Target, a DUF6292 domain-containing protein from Amycolatopsis: MSSVVDFGNDIGYRLSRALRGYLSVTARAVGVGWESCTVDLDEPVSAYIALDWRLARFPGRDVALLWDEVNGWAVAVEEPGGERAIVLAYLGGDRLVPEPASVVALLAAVRADDHSIGQPDPPGLRRSGRHEELLDCFRIAGDALRSNSSPA

Starting minibinder: MKKEREEIMEIVEEALRLIEKFLRIFGESEEEVEEKISKIRRGIRFKFRKRLENSDDPVYIFYYILQDLAWFLLGAYEEYIRRKRRRRR

The predicted pose of the binder on its target:
Amino acid sequence: MSSVVDFGNDIGYRLSRALRGYLSVTARAVGVGWESCTVDLDEPVSAYIALDWRLARFPGRDVALLWDEVNGWAVAVEEPGGERAIVLAYLGGDRLVPEPASVVALLAAVRADDHSIGQPDPPGLRRSGRHEELLDCFRIAGDALRSNSSPA
Amino acid sequence: MKKEREEIMEIVEEALRLIEKFLRIFGESEEEVEEKISKIRRGIRFKFRKRLENSDDPVYIFYYILQDLAWFLLGAYEEYIRRKRRRRR
């Protein structure tokens, strides 16, 4: 009884699939592919999208989109080698899993040095954990966007 | 602990070379391969940075890196197949 081995966590696998699906759609919207996307399910659940361009005001630094289950989307610049990242703006608002268009708008604003979209401080939208709640956020957003998609 | 991290990164770099070979087999140009590997490395560094500060178990890190690499290989293969179907003969 006490030696039963538990392989896998169904909620973790489902969350990974949901997050990767959302990232795929969002990455395409911002102009990059699957190779740019990384998921990290360790708490806090987070994600990363590598971008193809740099900001003139941060020469030599890569630009990335960061997402986590507490603060949502952010745009960041990375030190050479990826050792540290500096967040330039959080999307904010009240949606942890917003439509990809909102992320595109954030990026456009940061590129233009336009401070009317986004905020400097982390918004703290939720506490980490509660993975079933988090999964529902992705399922609802994904269903709304892909309720009539054709299988490949 | 830090020595183990360096050894794991060497293994990761070997795995990236394997992905590079597959991308070439799939017909990607040298420039495309380099760009994609650079992007994949950036994502692995993001994940690794977070985890290395808090983990004592390098095997656990390796397991998750392997899953990511398999995902990337499957994605690349599916994209290649999709491109071939769209290109009429």

All structures and outcomes here reflect a prediction model's view of the interface, not laboratory measurements.

## Step 1: R42V and K50R

The binder bearing R42V and K50R was predicted to bind far worse than the starting design. In the binder's second helix, R42 had formed salt bridges with target D62 and E78 and hydrogen-bonded to Y48, while K50 had paired with target D40. Valine lacks arginine's reach and charge, a plausible cause, but the variant could not be placed reliably on the target, leaving its contacts unknown.

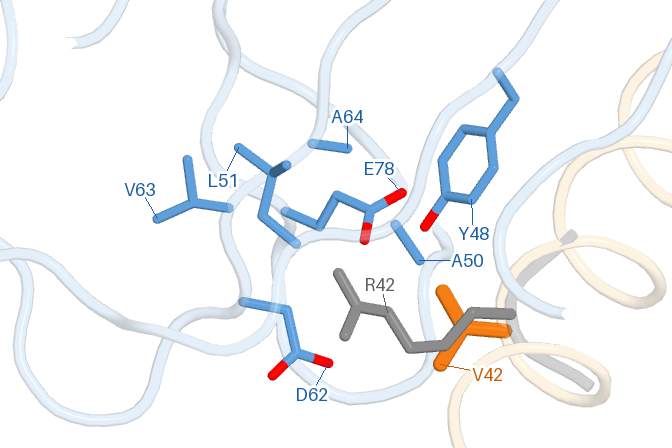
R42V near target Y48, D62 and E78, with the variant laid onto the earlier pose (old side chain gray, new orange, target blue). In every panel, a dashed line is a polar contact in that particular model; some don't hold up in repeat predictions, and the text doesn't count them.

## Step 2: R45I and F46T

The R45I/F46T variant lost predicted affinity. Both positions lie in the second helix. R45 had only grazed target G81, and isoleucine made no lasting contact. F46 had rested against target A47, Y48 and L66, whereas threonine merely brushed the surface, and the binder shifted. The small, polar side chain probably covered this patch poorly.

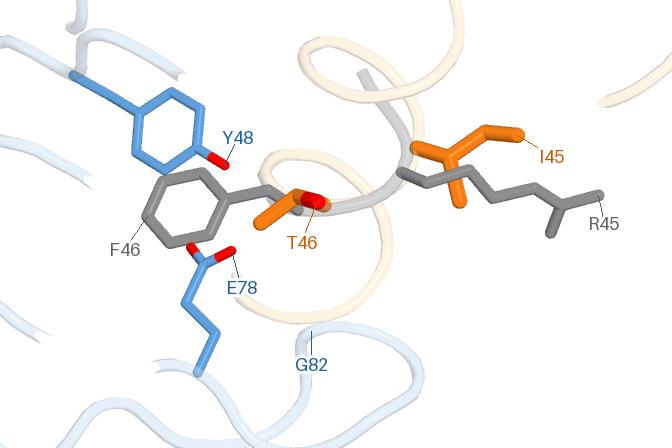
F46T and R45I near target Y48, E78 and G82, with the old binder laid onto the new pose.

## Step 3: W71Y and F72W

With W71Y and F72W, predicted binding went up sharply. In the third helix, tyrosine preserved the contact with target R20. W72 stayed against target W34, gave up E35 and added a hydrogen bond to the backbone of C37. Tryptophan's ring NH can donate a bond that phenylalanine cannot, which may have helped, although neither change was tested alone. Both entered the working design.

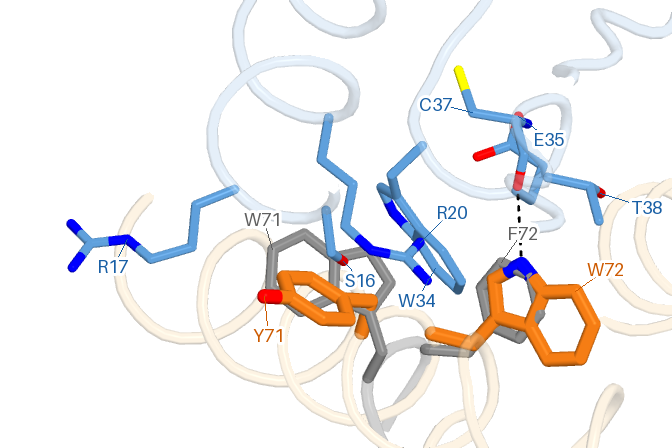
F72W and W71Y with target R20, W34, E35 and C37.

## Step 4: K36R and R51Y

Adding K36R and R51Y resulted in a loss of predicted binding. In the second helix, R36 retained lysine's contacts with target W34 and E35 and gained a salt bridge to E35. Y51, however, lost touch with the target, giving up arginine's salt bridges to D40 and D42. Removing a positive charge from that acidic patch may have outweighed the gain.

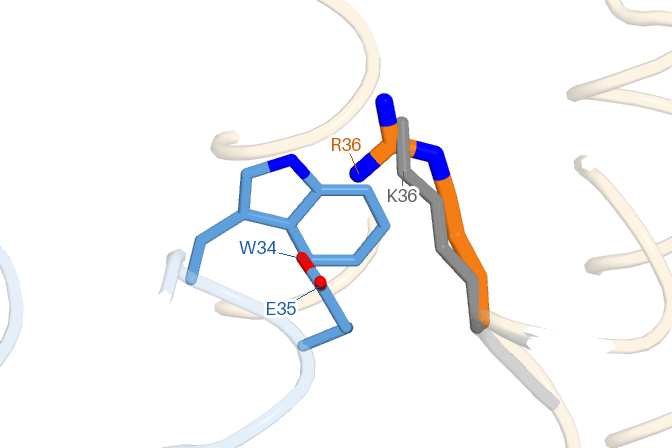
K36R beside target W34 and E35.

## Step 5: R49M and W72M

Set against the working design, the R49M/W72M variant proved inferior in predicted binding. Binder R49, in the second helix, had paired with target E78 and lain along the G82–A85 stretch; methionine touched only E83. M72 still met target W34 but lost the hydrogen bond to C37. Methionine could replace neither polar interaction, so either change could have contributed.

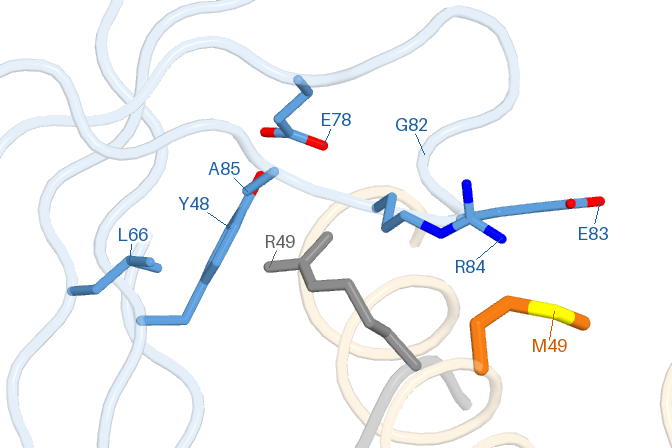
R49M near target E78 and the G82–A85 stretch.

## Step 6: R42Q and F46M

The binder was modified through R42Q and F46M, and its predicted affinity fell. Q42 hydrogen-bonded to target Y48 but lost the D62 salt bridge and the bonds to the L51 and V63 backbone. M46 kept target Y48 while losing T38 and A47. Glutamine was probably too short and neutral for its site, and methionine offered no flat ring.

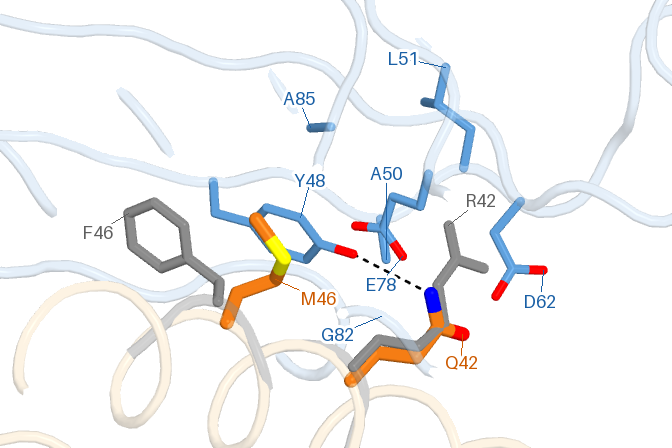
R42Q and F46M near target Y48, A50, L51 and D62.

## Step 7: F46Y and W72F

Carrying F46Y and W72F, the binder was expected to hold the target less well than the working design. Y46 stayed against target A47 and Y48 and added a hydrogen bond to S46. Restoring F72 removed the bond to the target's C37 backbone. This fitted a useful role for tryptophan, though the tyrosine could also have been responsible.

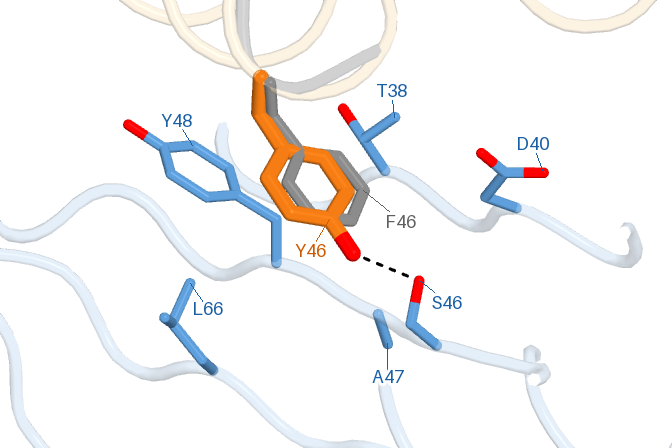
F46Y among target T38, S46, A47, Y48 and L66.

## Step 8: K36R and Q67F

The K36R/Q67F variant gave up some computed affinity. R36 again formed a salt bridge with target E35. In the third helix, position 67 traded a backbone hydrogen bond with target R20 for contact with target F7. Elsewhere, binder E35 came near target D52, a possible repulsion. The contacts did not single out a cause.

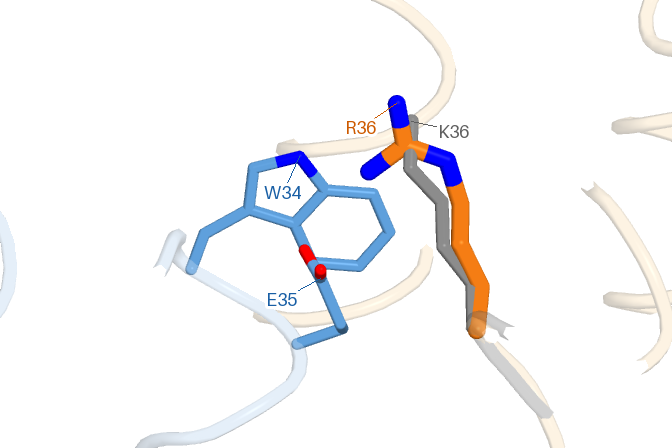
K36R with target W34 and E35.

## Step 9: R42N and R49F

After R42N and R49F, predicted binding went down steeply. N42 hydrogen-bonded to target D62 but lost the salt bridge and the backbone bonds to L51 and V63. F49 touched only target E83, without the pairing to E78. Taking both arginines away from this acidic region probably explained the large drop.

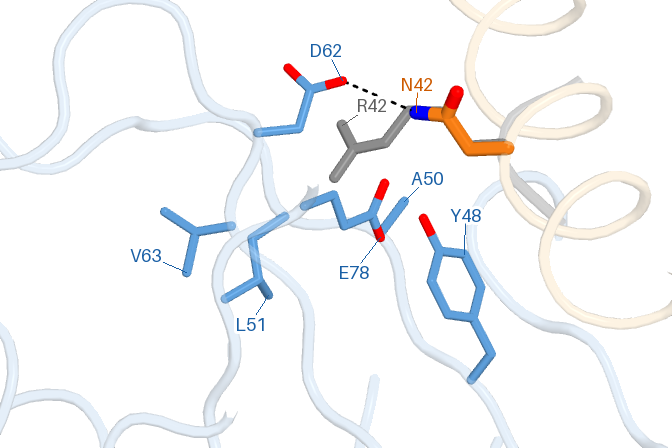
R42N near target Y48, L51, D62 and V63.

## Step 10: F46I and D68P

When the binder took on F46I and D68P, the result was weaker modelled binding. The pose moved, and I46 left target T38 and A47 for E78 and the G82–R84 loop. Binder D68 had paired with target R20 and hydrogen-bonded to the V39 backbone; proline made no stable contact. Lacking a backbone NH, it may also have disturbed the third helix.

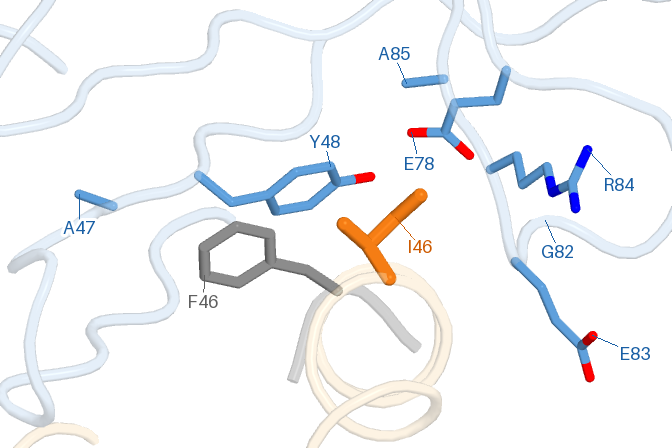
F46I near target Y48, E78 and the G82–A85 stretch.

## Step 11: Y64S and D68N

Compared with the working design, the Y64S/D68N variant was superior in predicted binding. In the third helix, S64 gave up tyrosine's contact with target D42. N68 exchanged the R20 salt bridge for a hydrogen bond, kept the bond to the V39 backbone and lay against T38 and V39. The binder shifted, letting its R42 and R45 pair with target E78. A neutral amide may suit a site near target D40, and the smaller serine may have permitted the shift. Both changes were carried forward.

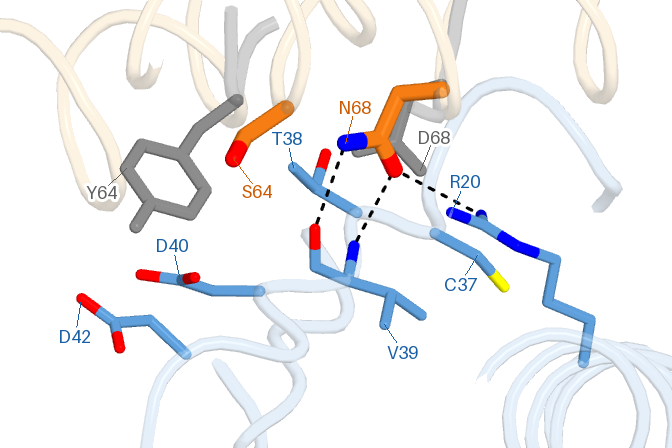
D68N and Y64S near target R20, T38, V39, D40 and D42.

## Step 12: F48M and A76G

With the changes F48M and A76G, expected affinity fell. F48, in the second helix, had covered target T38 and D40, but methionine made no persistent contact. G76, in the third, only skimmed target W34, where alanine had rested. The pose shifted and the salt bridges to target E78 disappeared. Reduced packing and glycine's poor helix propensity were both plausible causes.

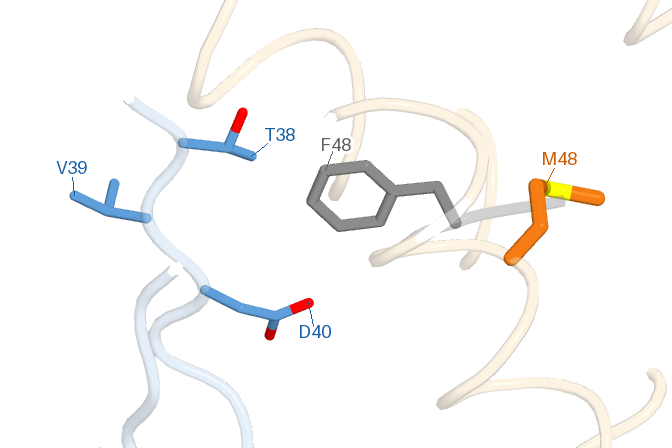
F48M near target T38, V39 and D40.

## Step 13: K39F and Y71D

The binder bearing K39F and Y71D was predicted to bind about as well as the working design. In the second helix, F39 lost the salt bridge to target D52 but lay against E35, A50 and D52. D71 stayed beside target R20 and gained a salt bridge to it. Either both changes were tolerated or their effects cancelled. Neither was kept.

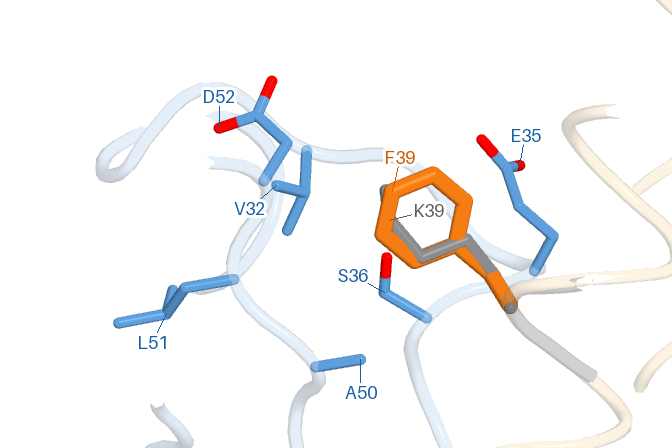
K39F near target E35, A50 and D52.

## Step 14: S29P and Q67A

The S29P/Q67A variant lost a great deal of predicted affinity. Binder position 29, in a loop, had no stable target contact before or after. Q67 had only brushed target R20 and L41, and alanine still brushed R20. These contacts did not explain the drop. The binder's salt bridges to target E78 also vanished, suggesting an indirect effect on its shape or placement.

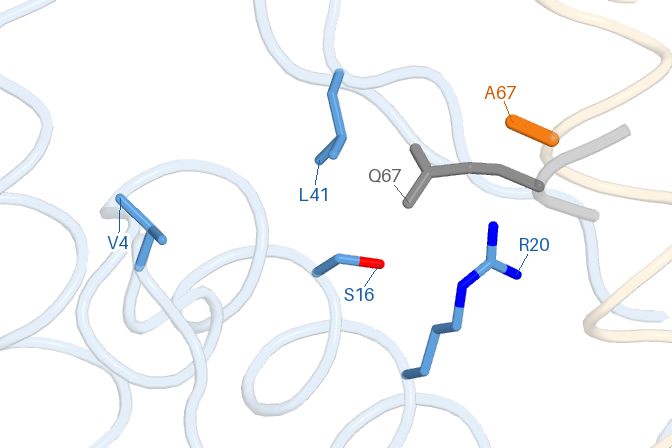
Q67A near target R20 and L41.

## Step 15: F46Y and R51F

Following F46Y and R51F, modelled binding went down. Y46 hydrogen-bonded to target S46 and the A47 backbone but left L66 and the E83–A85 stretch. F51 lost arginine's salt bridges to target D40 and D42 and made no lasting contact. As in step 4, an aromatic ring seemed a poor substitute beside those acids, though tyrosine's share of the loss was unresolved.

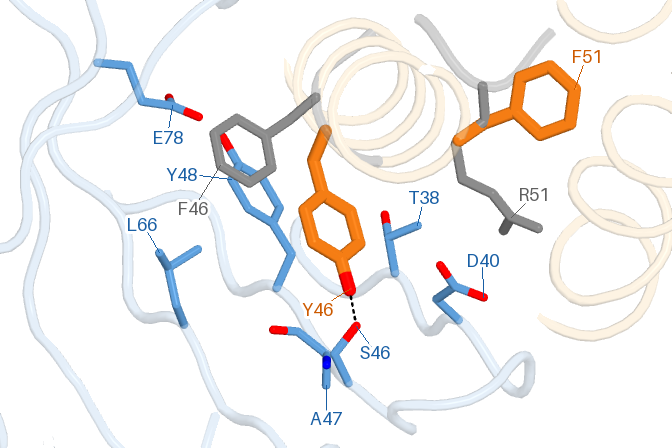
F46Y and R51F near target D40, S46, A47, Y48 and L66.

## The final design

The best design came from step 11 and carried Y64S, D68N, W71Y and F72W. Its interface was modelled with confidence, and its predicted binding was far better than at the start.

Final sequence: MKKEREEIMEIVEEALRLIEKFLRIFGESEEEVEEKISKIRRGIRFKFRKRLENSDDPVYIFYSILQNLAYWLLGAYEEYIRRKRRRRR

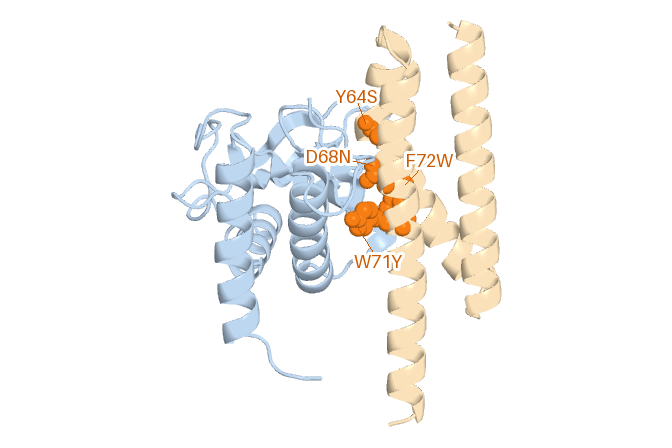
The final complex, with the target pale blue, the binder pale orange and side chains that differ from the start as orange spheres.

## What this target wants

Because changes came in pairs, individual preferences remain inferences. The predictions favored long, positive side chains along the binder's second helix: R42 and R45 facing target D62 and E78, R51 facing D40 and D42, and R49 beside E83. They also favored aromatic packing, with binder F46 against target Y48 and L66, and F48 over T38 and D40.

In the third helix, the favored combination was a small S64, a neutral N68 bonding to target R20 and V39, Y71 against R20, and W72 meeting target W34 while bonding to the C37 backbone. Binder positions 39 and 71 appeared more forgiving, at least when changed together.

The predictions argued against uncharged replacements at binder 42, 49 or 51, replacing F46 or W72, and proline or glycine in the contacting helices. An added salt bridge or hydrogen bond did not guarantee better predicted binding, and even residues with little target contact could not be assumed safe to change.